The target is a protein N-acetyltransferase of the RimJ/RimL family from Halobacillus. The binding site spans helices, strands and adjoining loops, and mixes hydrophobic side chains with charged ones.

Target sequence: MIRMAEVCDASDYRDLIENLEAESDFLLFGKGERKSTIEQVEGLIQKVEKEENSTIFLSELNGEVIGHVTVFGGGAPRILHTASVITGVLKEFHGQGSAKELFLRLFEWAEEKGVIRLELTVMVHNERAVHFYEGMGFEKEGVKRQSLIVSGRPVDEYVMAKILV

Starting minibinder, 90 residues: MTKEEMIEKAGKALAESLKSENTKEEQARIEAEVRAFAEANGYTPNEFDFLMFQVKEIYAEEAYKMGLEEPAEKADKEANAYLKHLLFGR

A model of the two together, with the target as the first chain:
Amino acid sequence: MIRMAEVCDASDYRDLIENLEAESDFLLFGKGERKSTIEQVEGLIQKVEKEENSTIFLSELNGEVIGHVTVFGGGAPRILHTASVITGVLKEFHGQGSAKELFLRLFEWAEEKGVIRLELTVMVHNERAVHFYEGMGFEKEGVKRQSLIVSGRPVDEYVMAKILV
Amino acid sequence: MTKEEMIEKAGKALAESLKSENTKEEQARIEAEVRAFAEANGYTPNEFDFLMFQVKEIYAEEAYKMGLEEPAEKADKEANAYLKHLLFGR
């Protein structure tokens, strides 16, 4: 089930982010590198609720929050039609269509809100994610060379975007 | 001075600076004061990001009360950027 996050979801959302970081080398933060408080996460949820071009979608299975799409809309008049997207689904629940459901709901919401350009970055060696985004209609626009250091090594990222018409 | 007092003082000062001919210089000074407060109190990067978020929220609120819609909207988006950076490093 896909639903918008509410402030009362702050604890579950924070736990999801921490669990994703603990199991993946494809996020900016690794296990335990950054700890947010529930108050800080509540602040984010409240902020995106107030903005027309920002939101958080949660994927829930059997009462558990297992995935998210977090959308940060552009912050100036000339880029209000854009949004950057961060997503993750817990590894245990991969292969069940949860990420696709999240993105289909995101596209519906973006059309309703007048968000035309969705953009993201992804580590170039994250082949599963790259193929998923391409399947959802995202196209590579370029490479951010050595944009990250992961486990002491530089990592390139693709910049990918989907244009909604 | 408490965290709450600094947040209120800095946010209101940022909004008041919008009336000044030297807004950029005054805002840089106010933000430097907030950073100095955070350093003096041993804030982590997350705590600093959240402090700035809270400061920018007050700034936006006060700018809206003054009828300065464009500066207020900009302050709201800056506040959002601090939360995004806090949680995702972006």
């Amino acid at each position: 089930m896909i639903r918008m996050a509410e402030v009362c979801d702050a604890s579950d959302y924070r736990d999801l982010i921490e669990n994703l970081e603990a199991e993946s080398d494809f996020l900016l933060f690794g296990k335990g590198e950054r700890k947010s408080t529930i108050e800080q996460v509540e602040g984010l949820i409240q902020k995106v609720e107030k903005e027309e071009n920002s939101t958080i979608f949660l994927s829930e299975l059997n009462g558990e929050v297992i995935g998210h799409v977090t959308v940060f809309g552009g912050g100036a008049p000339r880029i209000l039609h854009t949004a950057s997207v961060i997503t993750g689904v817990l590894k245990e629940f991969h292969g069940q269509g949860s990420a696709k459901e999240l993105f289909l709901r995101l596209f519906e919401w973006a059309e309703e809100k007048g968000v035309i350009r969705l953009e993201l970055t992804v580590m170039v060696h994250n082949e599963r994610a790259v193929h998923f985004y391409e399947g959802m209609g995202f196209e590579k626009e370029g490479v951010k060379r050595q944009s990250l250091i992961v486990s002491g090594r530089p990592v390139d990222e693709y910049v990918m975007a989907k244009i909604l018409v | 001075m408490t965290k709450e007092e600094m947040i209120e003082k800095a946010g209101k000062a940022l909004a008041e600076s919008l009336k000044s001919e030297n807004t950029k210089e005054e805002q840089a000074r106010i933000e430097a004061e907030v950073r100095a407060f955070a350093e003096a109190n041993g804030y982590t990067p997350n705590e600093f990001d959240f402090l700035m978020f809270q400061v920018k929220e007050i700034y936006a609120e006060e700018a809206y009360k003054m009828g300065l819609e464009e500066p207020a909207e900009k302050a709201d988006k800056e506040a959002n950027a601090y939360l995004k950076h806090l949680l995702f490093g972006r």

All structures and outcomes here are computed predictions, and none has been checked by experiment.

The starting binder docks mainly through helices 3 and 4. Its F88 sits among target I17, H68, T70, F72 and I86, while its D49, D76, K77 and R90 form salt bridges with target R34, K47, E51 and E157, respectively. Each trial mutates the best binder so far, called the baseline, and is compared with it.

Trial 1. Is the Q54E, L86Y variant affinity-enhancing, affinity-reducing or neutral?

Prediction: Neutral, so the baseline stays. In helix 4, Y86 keeps the backbone hydrogen bond to target R34, touches target S36 and hydrogen-bonds to target Q40, against which leucine packed. Position 54, in helix 3, loses its faint touch on target E39. The binder shifts, gaining contacts with target G75 and R78 but losing salt bridges to target R34 and K47, changes that may cancel out.

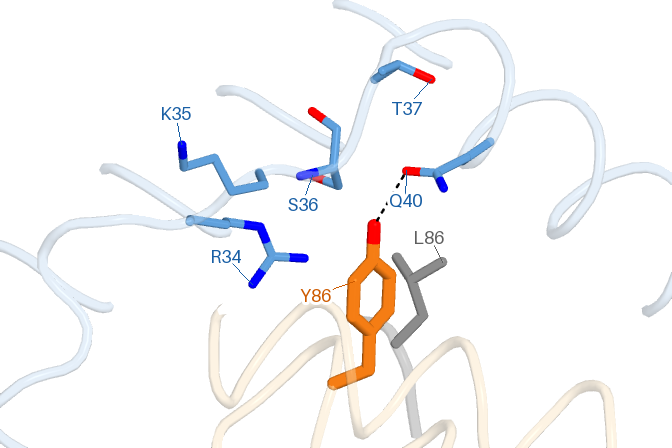
L86Y near target R34, S36 and Q40, with the old side chain gray, the new one orange and target residues blue. Throughout, dashed lines are the polar contacts of just the one model drawn; a bond that most other predictions lack is treated as absent in the text.

Trial 2. In which direction, if any, do T23P and P71A move binding?

Prediction: Downward, and the pair is dropped. Neither T23 in helix 2 nor P71 in helix 4 has a steady target contact, yet the variant cannot be placed with confidence. Contacts do not explain this; adding or removing proline may disturb the binder's helices.

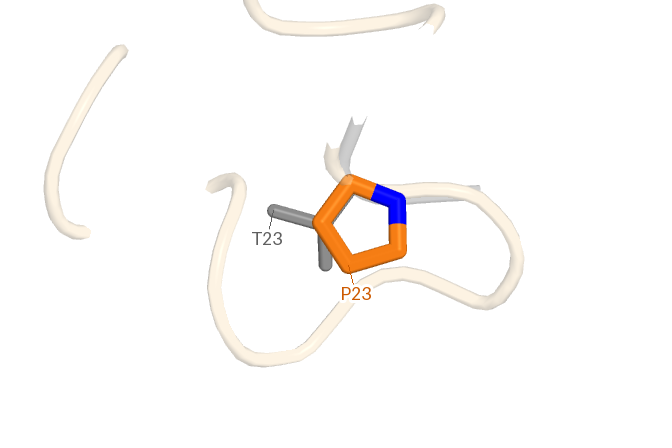
T23P, with the variant laid onto the earlier pose and no target residue close enough to draw.

Trial 3. Does binding drop with L83Y and L87V?

Prediction: No, it holds steady, and the baseline is unchanged. In helix 4, Y83 keeps leucine's contacts with target L44 and K47, reaches target F72 and hydrogen-bonds to the backbone of target G43. Unlike the loosely seated L87, V87 rests against target I17 and makes a backbone hydrogen bond to target R34. A salt bridge to target K50 appears, but those to target R34 and E157 vanish, perhaps offsetting the gains.

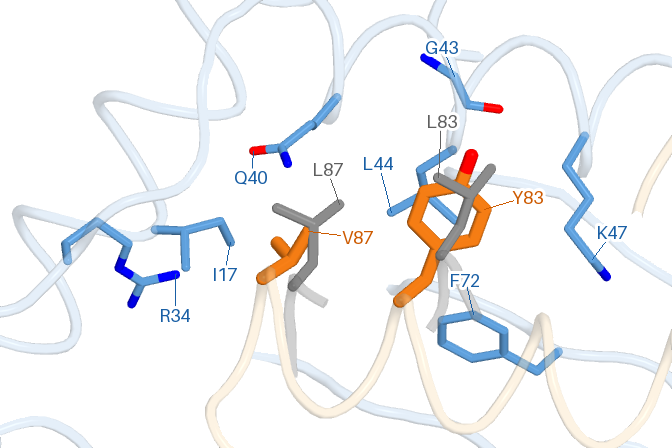
L83Y and L87V with target I17, R34, G43, L44, K47 and F72.

Trial 4. Is F88Q likely to gain or lose affinity?

Prediction: Likely to lose a great deal, so F88 stays. Its ring extends from helix 4 into the largely hydrophobic patch around target I17, F72 and I86. With glutamine, no reliable binding mode emerges, probably because a polar amide cannot replace that broad nonpolar surface.

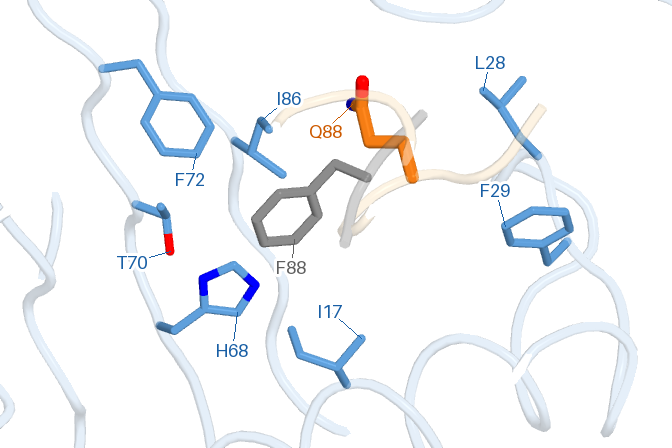
F88Q among target I17, H68, T70, F72 and I86.

Trial 5. Is the L87H, R90W variant an improvement over the baseline?

Prediction: No, a large step backward, and it is discarded. Histidine brings polarity near target V41 and L44, which L87 grazes. Tryptophan replaces the terminal arginine that hydrogen-bonds to target T121 and pairs with target E157. Docking becomes uncertain, and either mutation could be responsible.

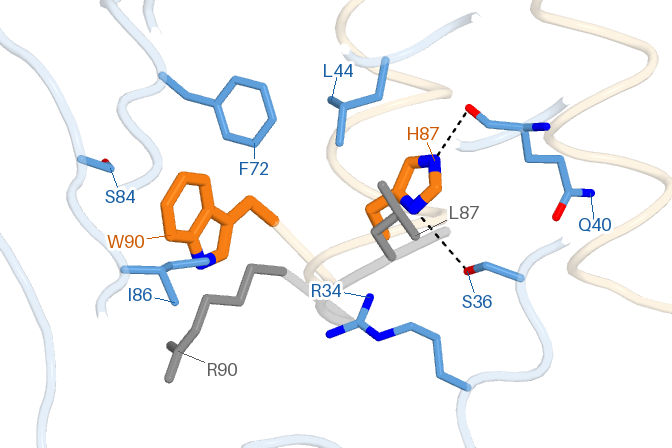
L87H and R90W with target R34, L44, F72 and I86.

Trial 6. Are F50M and E57Y bad news for binding?

Prediction: Yes, binding suffers badly, and neither is kept. In helix 3, F50 lies against target E39 and Q40, while E57 brushes target K47 and K50. The variant has no dependable placement. Losing the ring could matter, as could losing a negative charge near two lysines, but these effects are not separated.

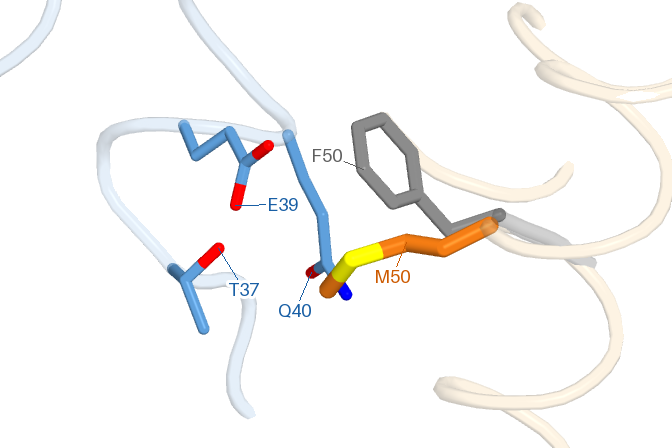
F50M near target T37, E39 and Q40, with the variant laid onto the earlier pose.

Trial 7. Does K77F enhance affinity, reduce it or leave it alone?

Prediction: It leaves it about the same, so K77 remains. This helix 4 position gives up its salt bridge with target E51 but still touches target G75, suggesting that the charge pair is dispensable.

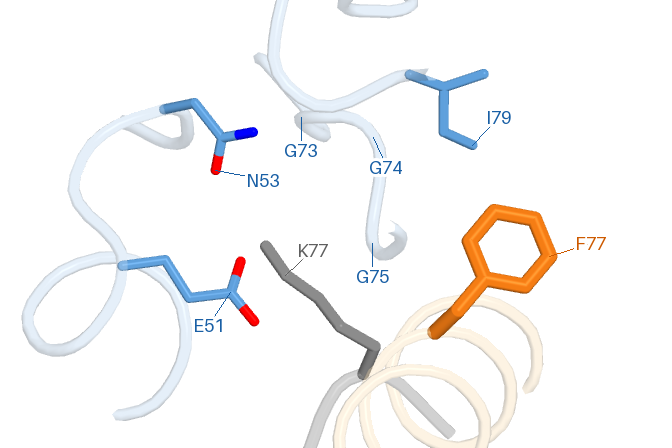
K77F beside target E51 and G75.

Trial 8. Which way, if at all, does binding move with P45L and L86Q?

Prediction: Downward, and the baseline stands. P45, in helix 3, only skims target R34, whereas L86 leans on target Q40. The variant finds no convincing fit. An altered helix start or greater polarity at binder position 86 might be the cause.

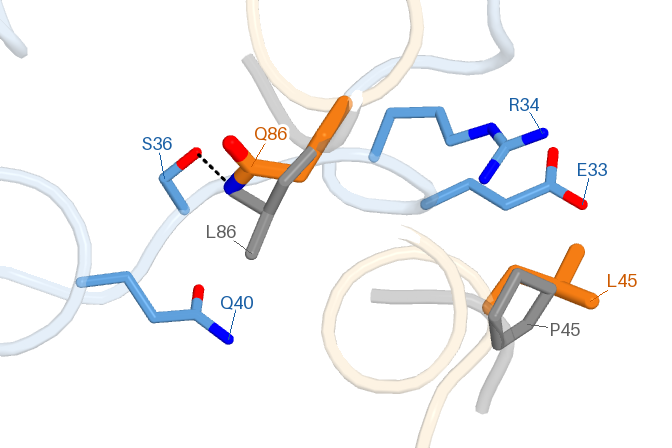
L86Q and P45L with target E33, R34, S36 and Q40.

Trial 9. Does binding fall with L86K?

Prediction: Yes, sharply, so leucine stays. The backbone of binder L86 hydrogen-bonds to target R34, so lysine would put a positive charge near an arginine. Repulsion, along with poorer packing against target Q40, could explain why the complex is no longer modelled confidently.

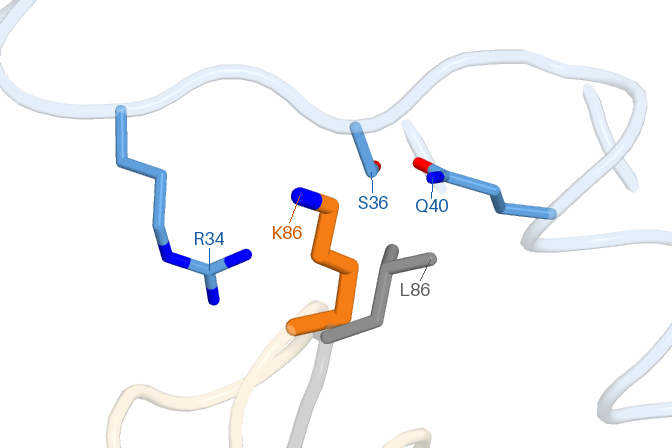
L86K near target R34, S36 and Q40.

Trial 10. Should A79R be expected to gain or lose affinity?

Prediction: To lose it, and the mutation is dropped. A79, in helix 4, has no steady target contact, and the variant's placement is uncertain. No lost contact accounts for the result; arginine may simply be too bulky or too positive here.

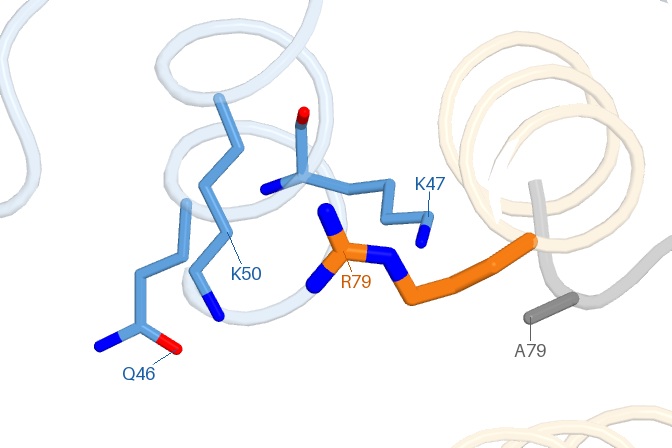
A79R near target Q46, K47 and K50, with the variant laid onto the earlier pose.

Trial 11. Does L87N improve on the baseline?

Prediction: No, it is a major setback and is not kept. Although L87 only grazes target residues such as F29, V41 and L44, asparagine leaves no trustworthy docking arrangement. These nonpolar neighbours probably offer an amide little in return for the water it must shed.

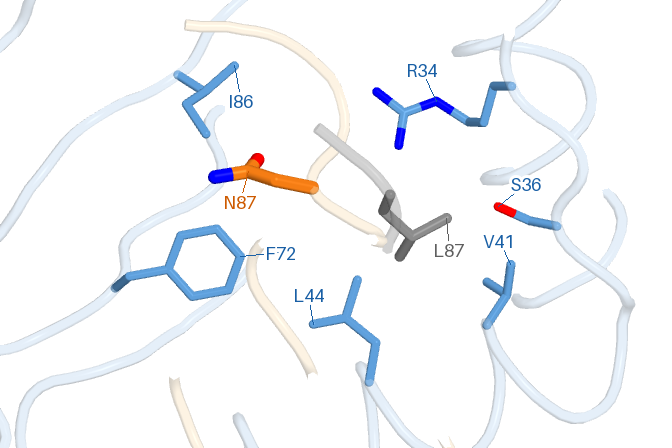
L87N among target S36, V41, L44 and F72.

Trial 12. Is L87I bad news for binding?

Prediction: No, good news: binding rises, and L87I joins the baseline. Isoleucine settles against target L44, which binder F88 now contacts too. Hydrogen bonds from binder N46 and L86 to target R34, and from binder N80 to target E51, are lost. Better hydrophobic fit seems to outweigh them. Isoleucine branches near the backbone like valine, tolerated alongside L83Y, but retains leucine's size.

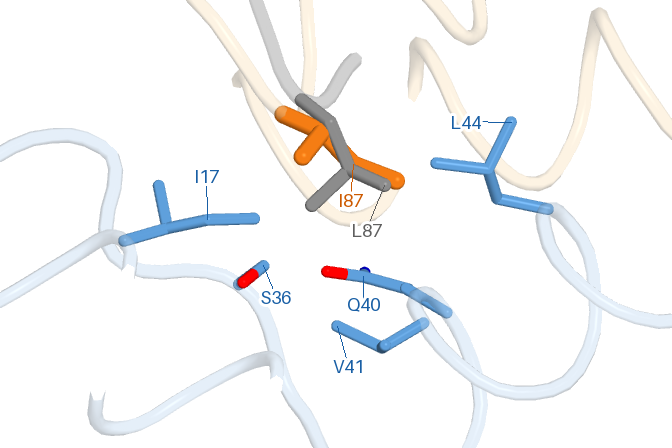
L87I with target I17, V41 and L44.

Trial 13. Is F50Y affinity-enhancing, affinity-reducing or neutral?

Prediction: Neutral, so the baseline carries L87I alone. Tyrosine keeps phenylalanine's contact with target Q40 but not with target E39. The added hydroxyl appears tolerated without offering anything in this setting.

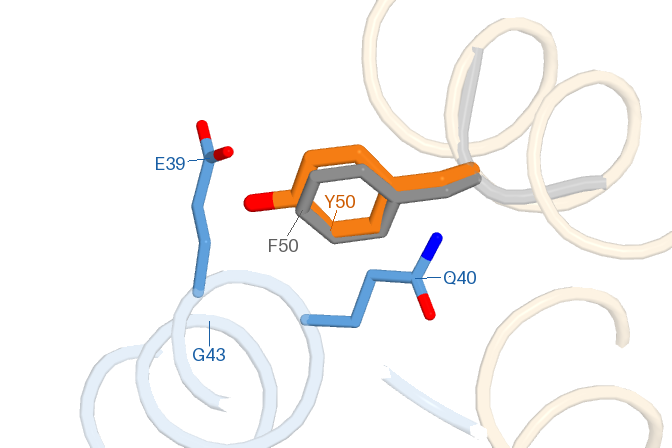
F50Y beside target E39, Q40 and G43.

Trial 14. In which direction, if any, does L83I move binding?

Prediction: Upward, and the baseline now carries L83I and L87I. Leucine touched target L44 and K47; isoleucine keeps only the former. Binder F53 gains contact with target G43, while binder E57 loses a salt bridge to target K47. The contacts give no clear explanation, though the new shape may let helix 3 sit more snugly.

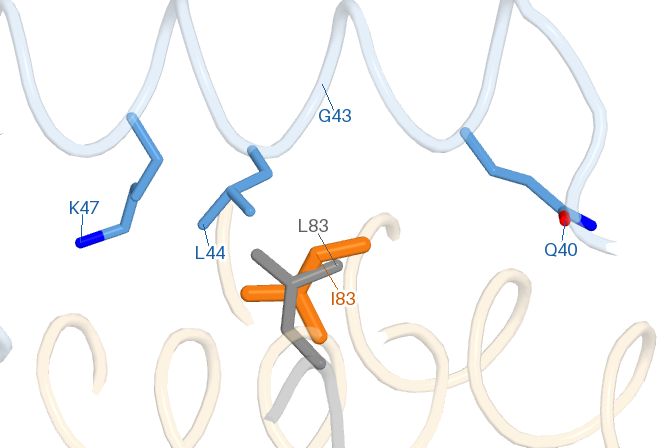
L83I with target G43, L44 and K47.

Trial 15. Is the F50Y, N80Q variant an improvement over the baseline?

Prediction: Yes, and both mutations are carried forward. In helix 4, Q80 stays against target F72 and trades asparagine's hydrogen bond to target K47 for bonds to target E51 and the backbone of target G73, plausibly through its longer reach. Y50 keeps the ring contacts and adds a hydrogen bond to the backbone of target E39. Binder E57 regains its bridge to target K47. The earlier neutrality of F50Y hints that N80Q matters, but the baseline has since changed, so the credit belongs to the pair.

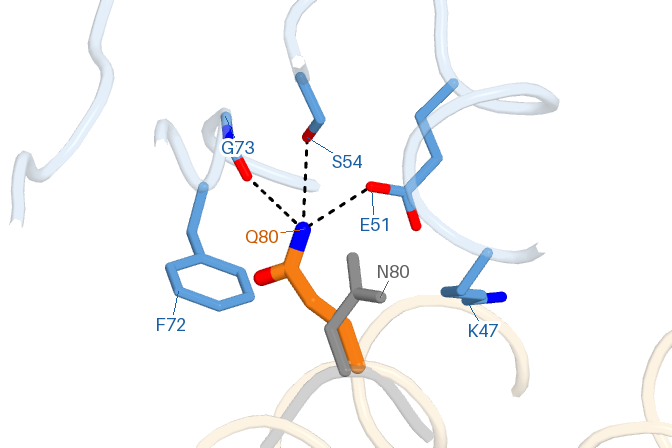
N80Q with target K47, E51, F72 and G73.

Trial 16. Is F88M likely to gain or lose affinity?

Prediction: Likely to lose heavily, so F88 is retained. The ring contacts target I17, L44, H68, T70, F72 and I86, and with methionine the binder cannot be positioned reliably. Since glutamine also fares poorly, the patch seems to need a large, flat ring, with hydrophobicity alone insufficient.

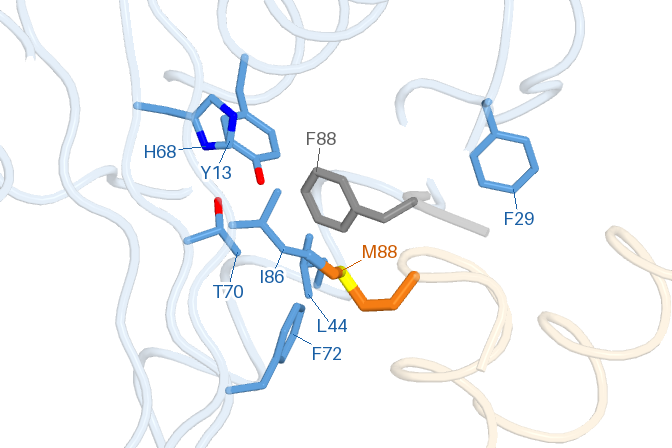
F88M among target L44, H68, T70, F72 and I86.

Trial 17. On the current baseline, is A79R bad news for binding?

Prediction: Yes, binding suffers greatly, and alanine stays. A79 lightly brushes target K47, while arginine only skims target E51 and G73. Contacts appear with target P77 and R78, but binder F53 leaves target G43, and binder E57 and D76 lose salt bridges to target K50 and K47, respectively. Both A79R trials suggest that a long, positive side chain here unsettles the surrounding interface.

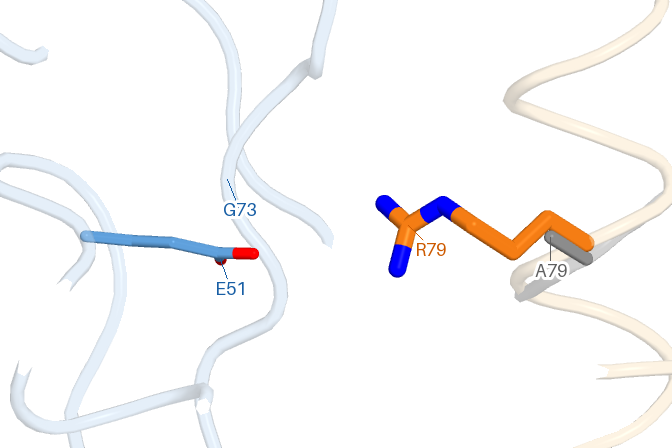
A79R near target E51 and G73, with the old binder laid onto the new pose.

The best design comes from trial 15 and carries F50Y, N80Q, L83I and L87I. It is predicted to be far better than the starting binder, with a confidently modelled interface.

Final sequence: MTKEEMIEKAGKALAESLKSENTKEEQARIEAEVRAFAEANGYTPNEFDYLMFQVKEIYAEEAYKMGLEEPAEKADKEAQAYIKHLIFGR

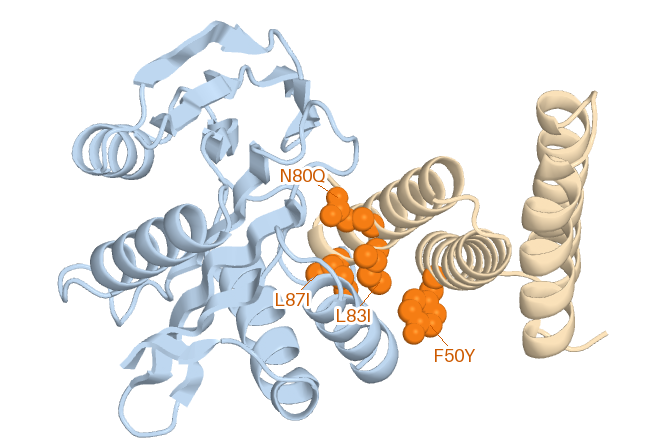
The final complex, with the target pale blue, the binder pale orange and side chains that differ from the start as orange spheres.

The predictions favor a hydrophobic centre on binder helix 4: phenylalanine at 88 against the target's strands, and isoleucines at 83 and 87 against target L44. Around it, they favor leucine at binder position 86 beside target Q40, and the combination of binder Y50 and Q80, which hydrogen-bond to the target's backbone. The best model also pairs binder D49, E57 and D76 with the target's basic R34, K47 and K50, and binder R90 with target E157, though no trial isolates these charges. Binder position 77 can do without its charge.

On the binder, the predictions argue against losing the ring at 88, placing polar side chains at 87, or introducing positive charge at 79 or 86. Extra contacts alone are no guarantee of better predicted binding, and the favored mutations are modest changes in shape or reach that preserve each side chain's general character.